Biochemist: The target is a WYL domain-containing protein from Bacteroidota, possibly just one domain of it: MPANKNALIRYKIIDKCLRNRYRRWTIEDLVDACSDALYDMEGIDKGVSLRTVQGDIQIMRSDKLGYNAPIEVYENKFYRYADPEYSINENPLNAEDYELMEKAVCLIGEISENETAKELKKVLSKLKEKLLFLL

The starting minibinder is: NEIRSAFRFLDSDGLARVLRKIFSIFLPDYSDEEIEELVELIIMFLAAANGGISSDEFERKLQKILRKILQ

Predicted complex (target, then binder):
Amino acid sequence: MPANKNALIRYKIIDKCLRNRYRRWTIEDLVDACSDALYDMEGIDKGVSLRTVQGDIQIMRSDKLGYNAPIEVYENKFYRYADPEYSINENPLNAEDYELMEKAVCLIGEISENETAKELKKVLSKLKEKLLFLL
Amino acid sequence: NEIRSAFRFLDSDGLARVLRKIFSIFLPDYSDEEIEELVELIIMFLAAANGGISSDEFERKLQKILRKILQ
Repeated sequence: MPANKNALIRYKIIDKCLRNRYRRWTIEDLVDACSDALYDMEGIDKGVSLRTVQGDIQIMRSDKLGYNAPIEVYENKFYRYADPEYSINENPLNAEDYELMEKAVCLIGEISENETAKELKKVLSKLKEKLLFLL
Repeated sequence: NEIRSAFRFLDSDGLARVLRKIFSIFLPDYSDEEIEELVELIIMFLAAANGGISSDEFERKLQKILRKILQ
């Protein structure tokens, strides 16, 4: 399932939970944490399903977004990072990726009076802002 | 200036990888093939703006997709 704005927020919340080694996290605990966070940030008035968070963990474990998060299950129900120093780094793009986006947006702005260039700049700027929000 | 000269030598492969990541995240209704097509159209458009070959057909196709995204 492709990710969206709420998915990126959920990944950040799950990361924050799993970095907290002072408690044990069931899948239900992660669902509650994601649901509370999305409610507090507005635009989401109801909770996140168990299936959604299970999918989020699958994506976080995979290379799809570059995370390869070392999420393990222990005692058949608790989730943790196998590497206690791990974090998803809160942004799937590194500094070089961000610089490429900035450079592209800037150079698109130099294309005079082209409607397609205007629309492309709007799309890329909007996505850049969404990425900065997740930092 | 050096920034404008750098566009001439923009890392197209790097930008394509970045765009694939971003669009996979923010365009959930698009298949992998549709994302690849969008990325290719964007790279071709930028190449044309930097003195490359342009095509009204490809630009019109890109514009249609961009307008749909902005809706």

All structures and effects on binding discussed here are computed predictions, not measurements.

What does the mutation Q63A do?

Structural biologist: Binder Gln63, in helix 4, only grazes target Glu115, Thr116 and Glu119. Predicted affinity is essentially unchanged with alanine, which still brushes Thr116 and Glu119. The glutamine seems to contribute little, and the starting design remains the parent sequence.

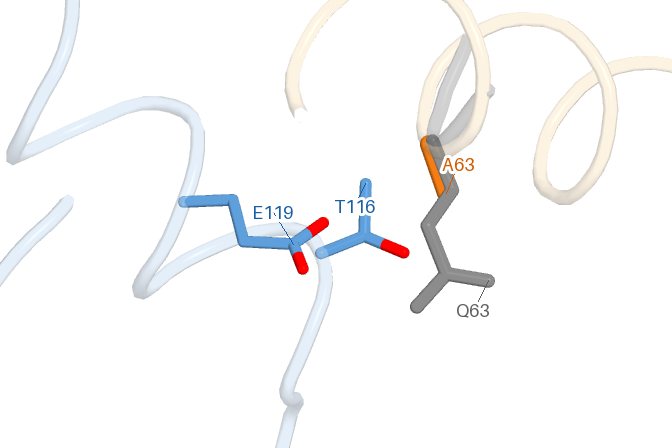
Q63A near target Thr116 and Glu119, with the old binder laid onto the new pose, the old side chain gray, the new one orange and target residues blue. Throughout, dashed lines are the polar contacts of just the one model drawn; the discussion ignores those that don't recur across predictions.

Biochemist: What about G14A/S54L?

Structural biologist: Binder Gly14, in helix 2, lightly touches target Leu100, while binder Ser54, in a loop, makes no lasting target contact. Predicted affinity is higher, so this design becomes the parent sequence. The contacts stay as they were and don't explain the gain. Alanine may steady the helix, but neither mutation is tested alone.

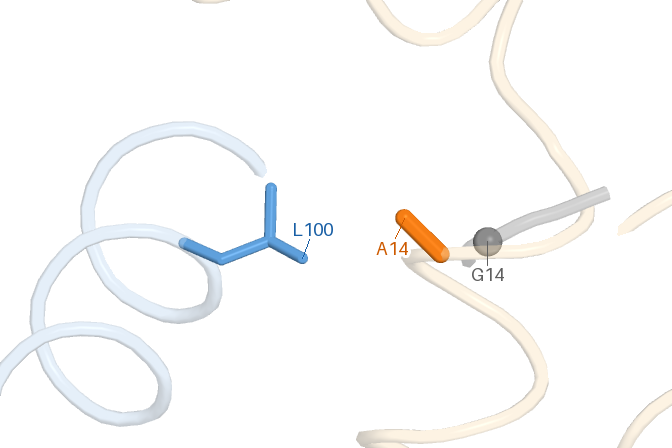
G14A beside target Leu100.

Biochemist: And Q63D?

Structural biologist: This again replaces the binder glutamine that skims target Glu115, Thr116 and Glu119. Predicted affinity hardly moves, and the mutation is not kept. Asp63 puts a negative charge near target Glu119, apparently at little cost. Like alanine, it suggests a tolerant position.

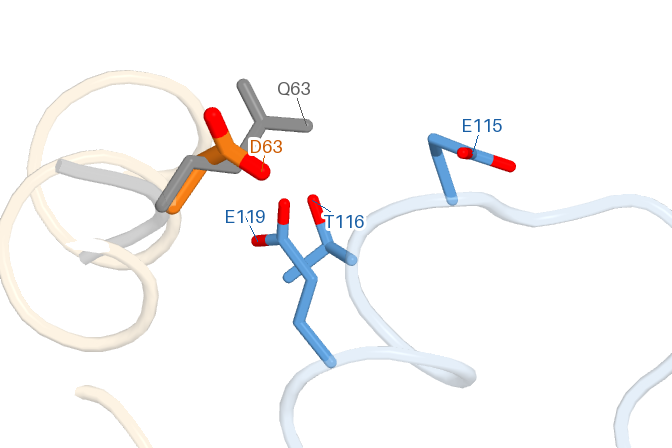
Q63D with target Glu115, Thr116 and Glu119.

Biochemist: How does L19E/I42L fare?

Structural biologist: Binder Leu19, in helix 2, just reaches target Met101 and Leu124, and binder Ile42, in helix 3, rests on target Leu120. This design has much lower predicted affinity and is dropped. It cannot be placed reliably on the target, so its contacts are unknown. Burying a charge among nonpolar side chains is a plausible cause, though I42L may contribute.

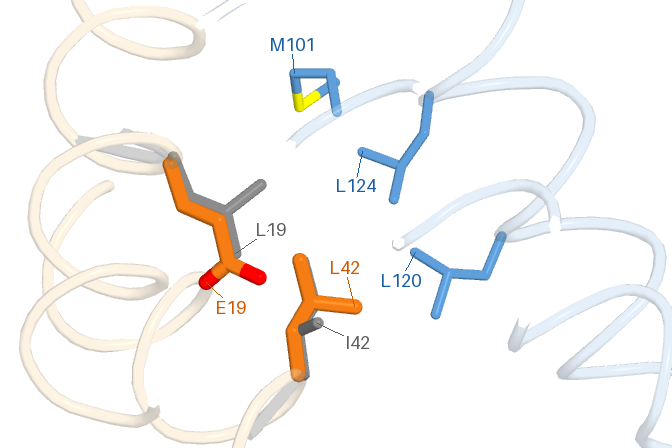
L19E/I42L laid onto the earlier design's pose, with target Met101, Leu120 and Leu124.

Biochemist: What happens with L46M?

Structural biologist: Binder Leu46, in helix 3, lies against target Ile108. Predicted affinity is about level, so the parent sequence stays. Met46 reaches target Ala104 as well as Ile108, and binder Leu19 settles against target Met101. Either hydrophobic side chain seems adequate, and added contacts need not bring a gain.

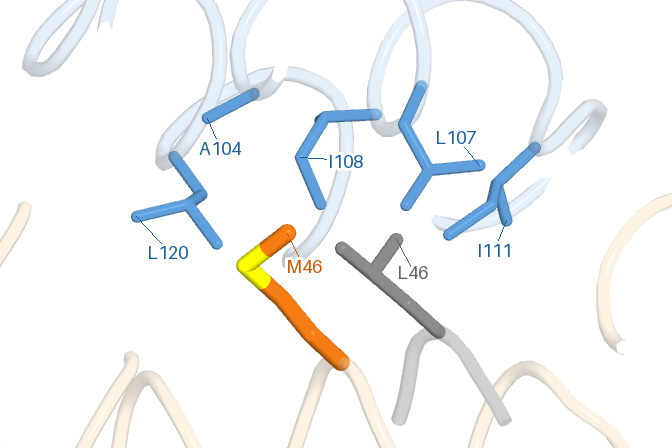
L46M among target Ala104, Leu107, Ile108, Ile111 and Leu120.

Biochemist: And V18I?

Structural biologist: Binder Val18, in helix 2, sits against target Asp97 and Met101. Isoleucine gives lower predicted affinity, so valine stays. Ile18 keeps those partners and adds target Leu100, while binder Arg17 gains a salt bridge to target Asp97. These contacts don't account for the loss; perhaps the extra methyl group fits awkwardly.

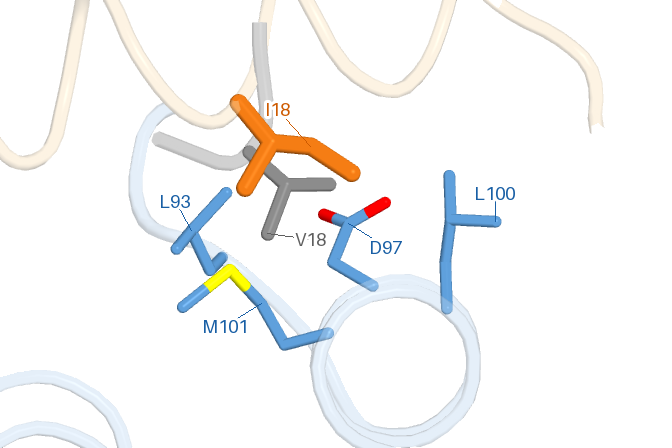
V18I with target Leu93, Asp97, Leu100 and Met101.

Biochemist: What does P28I do?

Structural biologist: Binder Pro28, in a loop, leans on target Lys5. Predicted affinity is lower, and the mutation is discarded. Ile28 loses that contact and only brushes target Ala3. Proline restricts the backbone, so it may hold the loop in a useful shape.

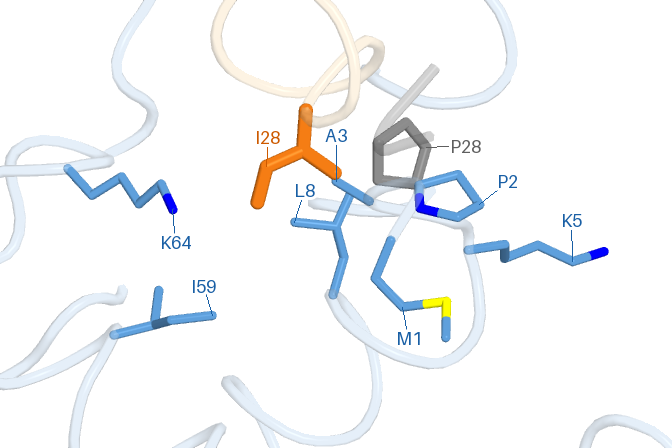
P28I with nearby target residues, including Ala3, Lys5 and Leu8.

Biochemist: How about I22G?

Structural biologist: Binder Ile22, in helix 2, contacts target Met101 and Leu127. There is no appreciable change in predicted affinity, and the parent sequence keeps isoleucine. Gly22 only skims target Leu93 and Leu127, but binder Leu19 now meets target Met101, and binder Phe23 meets target Val123. These neighbours may compensate for the missing side chain.

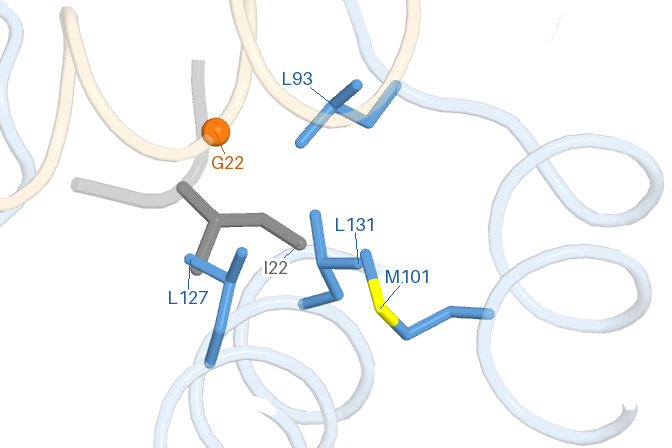
I22G with target Leu93, Met101, Leu127 and Leu131.

Biochemist: What comes of I3F?

Structural biologist: Binder Ile3, in helix 1, has no consistent contact with the target. With phenylalanine, predicted affinity is higher, and the mutation joins the parent sequence. Phe3 lies against target Leu107, Glu110 and Ile111. The larger ring probably reaches a mostly hydrophobic patch that isoleucine cannot cover, extending the interface.

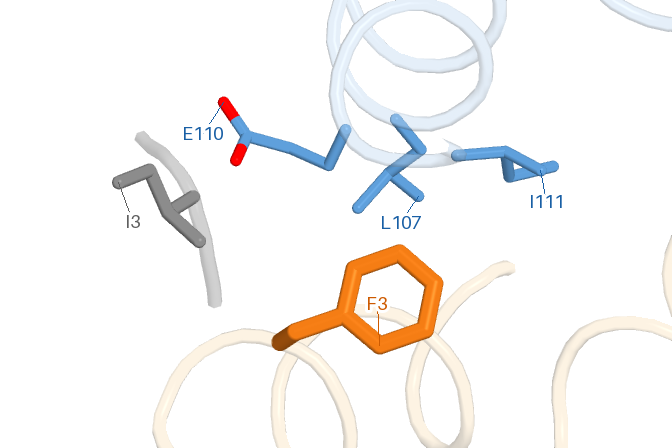
I3F with target Leu107, Glu110 and Ile111, the old binder laid onto the new pose.

Biochemist: And E59D?

Structural biologist: Binder Glu59, in helix 4, rests against target Thr116 and hydrogen-bonds to it. Predicted affinity holds steady, leaving the parent sequence as it is. The shorter Asp59 loses the packing but keeps the hydrogen bond, so either carboxylate seems to serve.

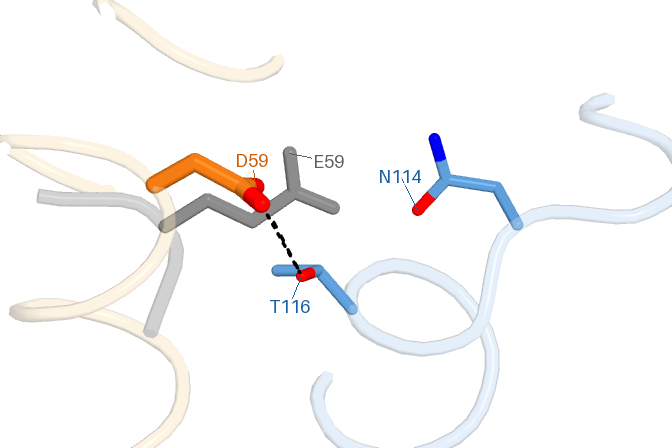
E59D near target Asn114 and Thr116.

Biochemist: What about L15I/L19M?

Structural biologist: Both are in binder helix 2, where Leu15 covers target Leu100 and Ala104, and Leu19 now touches target Met101. The pair gives lower predicted affinity and is set aside. Ile15 merely grazes Ala104, and Met19 sits loosely by target Met101, Ala104 and Leu124. Although binder Val18 gains target Leu100 and binder Phe26 gains target Leu131, looser packing at the mutated sites probably outweighs that. Either mutation could be responsible.

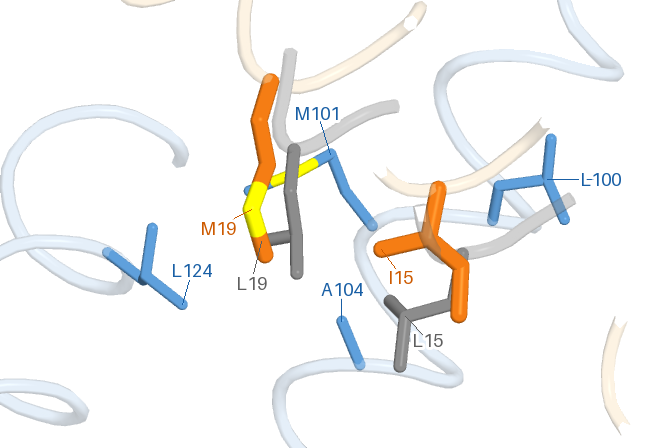
L15I/L19M with target Leu100, Met101, Ala104 and Leu124.

Biochemist: How does I25F fare?

Structural biologist: Binder Ile25, in helix 2, nestles against target Leu93. Predicted affinity comes out lower, so isoleucine stays. Phe25 contacts target Leu8 and Leu134 instead. Binder Ile22 and Phe26 pick up target Leu131, while binder Phe7 loses target Leu107. The bulky ring may shift how the whole binder sits.

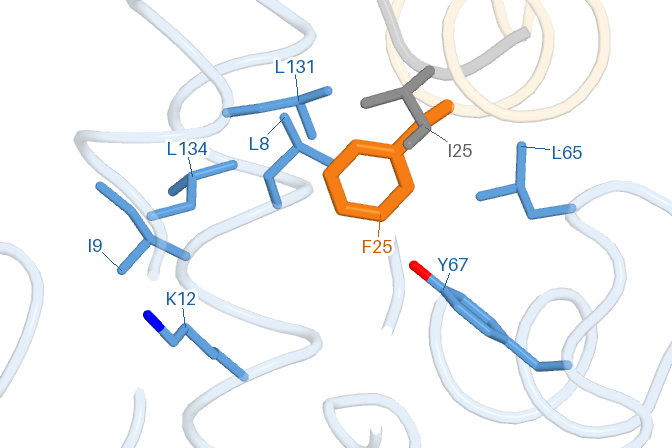
I25F with surrounding target residues, including Leu8, Leu131 and Leu134.

Biochemist: And F45T?

Structural biologist: Binder Phe45, in helix 3, fits against target Asn114, Thr116, Ala117 and Leu120, where a loop runs into a helix. Predicted affinity is far lower, and the design is dropped. Thr45 retains only Leu120, and binder Arg67 and Leu70 no longer pack against target Glu119. A small, polar side chain probably leaves this site underfilled and loosens helix 4's fit too.

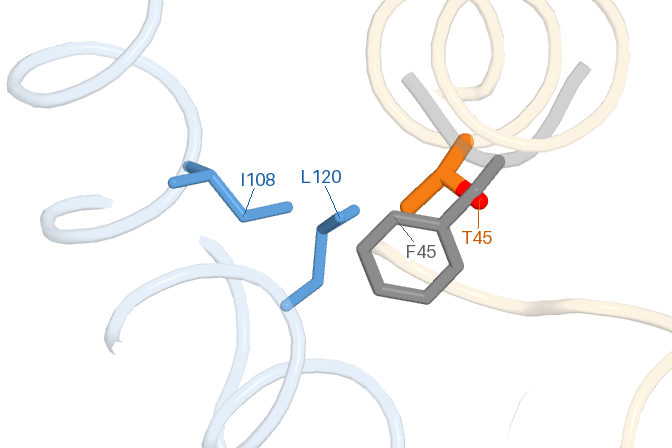
F45T with target Ile108 and Leu120, the old binder laid onto the new pose.

Biochemist: What does L66I/R67F do?

Structural biologist: In binder helix 4, Leu66 touches target Glu119, Leu120 and Val123, and Arg67 lies along Glu119, forming a salt bridge. This design has lower predicted affinity and is not kept. Ile66 loses Val123, Phe67 finds no stable partner, and binder Ile25 slips off target Leu93. The lost charge pair, the reduced packing or both could be the cause.

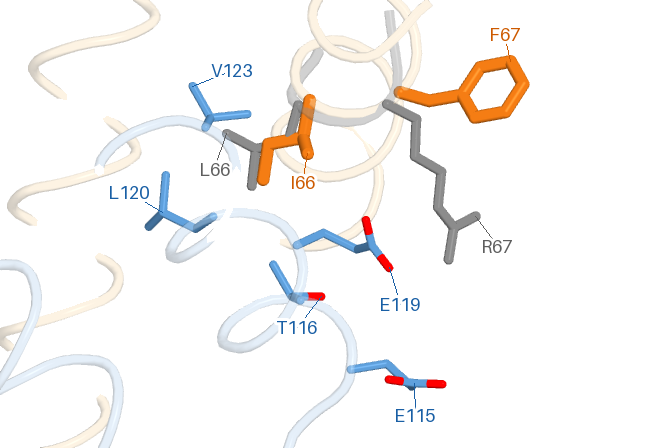
L66I/R67F with target Glu115, Thr116, Glu119, Leu120 and Val123.

Biochemist: What happens with L15Y/F45Y?

Structural biologist: Binder Leu15 contacts target Leu100 and Ala104, and binder Phe45 contacts target Asn114, Thr116, Ala117 and Leu120. Predicted affinity is much lower, so the parent sequence stands. Tyr15 keeps the same partners. Tyr45 meets target Ile111, Thr116, Ala117 and Leu120, and hydrogen-bonds to Asn114 and the Ala117 backbone. Binder Phe26 gains target Leu131, while binder Ile25 loses target Leu93. The contacts don't explain so large a drop. Crowding or the cost of burying a hydroxyl might, at either position.

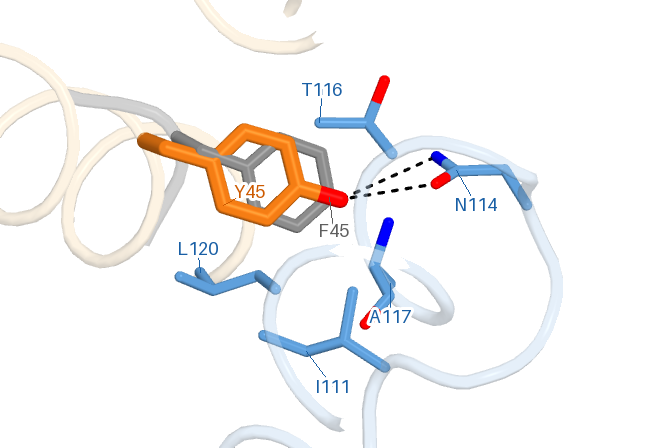
F45Y with target Ile111, Asn114, Thr116, Ala117 and Leu120.

Biochemist: And A6E?

Structural biologist: Binder Ala6, in helix 1, is just within reach of target Leu107. With glutamate, predicted affinity is lower, and alanine stays. Glu6 makes no persistent target contact, and binder Phe3 loses Leu107, although binder Glu59 gains a hydrogen bond to target Asn114. A charge beside this hydrophobic patch may disturb helix 1's packing.

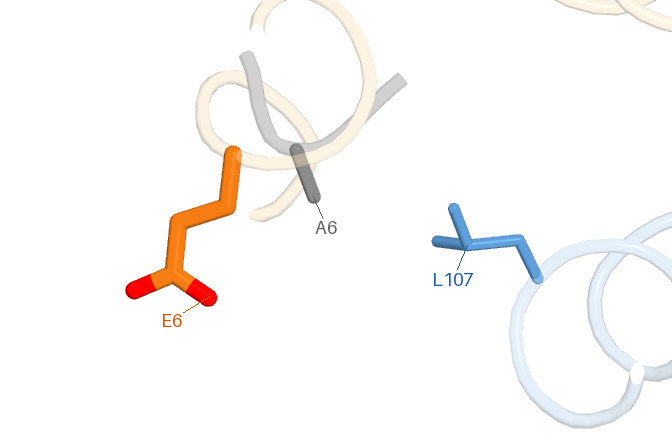
A6E near target Leu107.

Biochemist: How about F7Y?

Structural biologist: Binder Phe7, in helix 1, rests on target Leu107. Predicted affinity is higher, making this design the parent sequence. Tyr7 keeps that contact, and binder Phe26 gains target Leu131. The hydroxyl shows no hydrogen bond to the target, so the reason is uncertain; a subtle change in seating is possible.

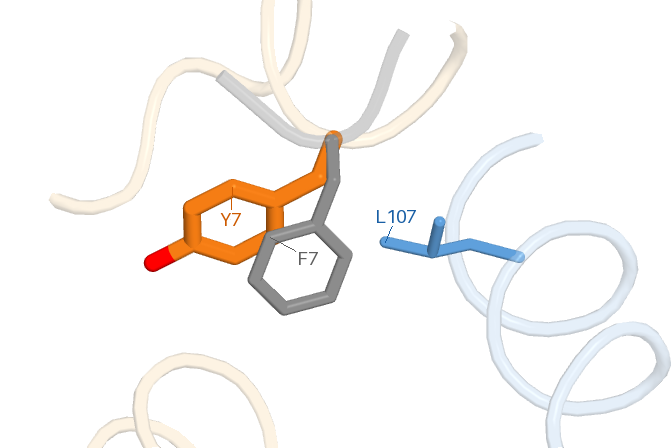
F7Y beside target Leu107, the old binder laid onto the new pose.

Biochemist: Which design is best overall?

Structural biologist: The one carrying I3F/F7Y/G14A/S54L. Its predicted affinity is much higher than the starting design's, and its interface is modelled with confidence.

Its sequence is: NEFRSAYRFLDSDALARVLRKIFSIFLPDYSDEEIEELVELIIMFLAAANGGILSDEFERKLQKILRKILQ

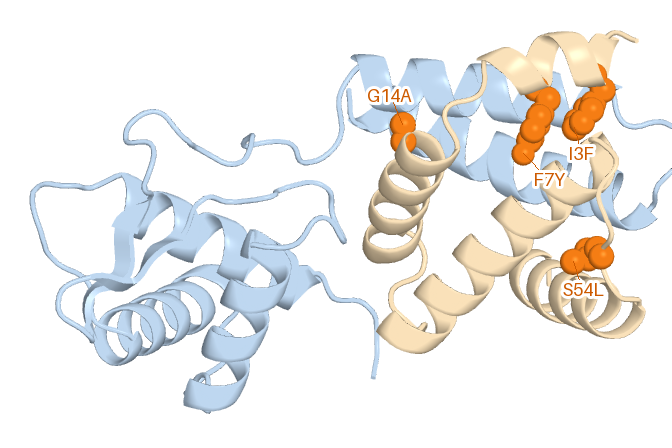
The whole final complex, with the target pale blue, the binder pale orange and side chains that differ from the start as orange spheres.

Biochemist: What does this target want from a binder?

Structural biologist: The predictions favor well-fitted hydrophobic side chains across the target's helices. Binder Phe45, against target Ala117 and Leu120, is the clearest anchor. In binder helix 1, they favor aromatic Phe3 and Tyr7 over target Leu107, with a small Ala6 alongside. Binder Val18 and Ile25 do better than the larger replacements tried, and Pro28 suits its loop.

Evidence from paired mutations supports keeping binder Leu15, Leu19, Ile42 and Leu66 as nonpolar contacts, Arg67 opposite target Glu119, and Ala14 together with Leu54. Binder Lys21 also forms a salt bridge with target Asp97, though no mutation tests it. Binder positions 22, 46, 59 and 63 tolerate the substitutions tried.

The predictions disfavor a small polar residue at binder position 45, tyrosines at 15 and 45 together, and a negative charge beside hydrophobic patches, as at 6 and probably 19. They appear to reward covering new hydrophobic surface more than adding bulk where the binder already fits.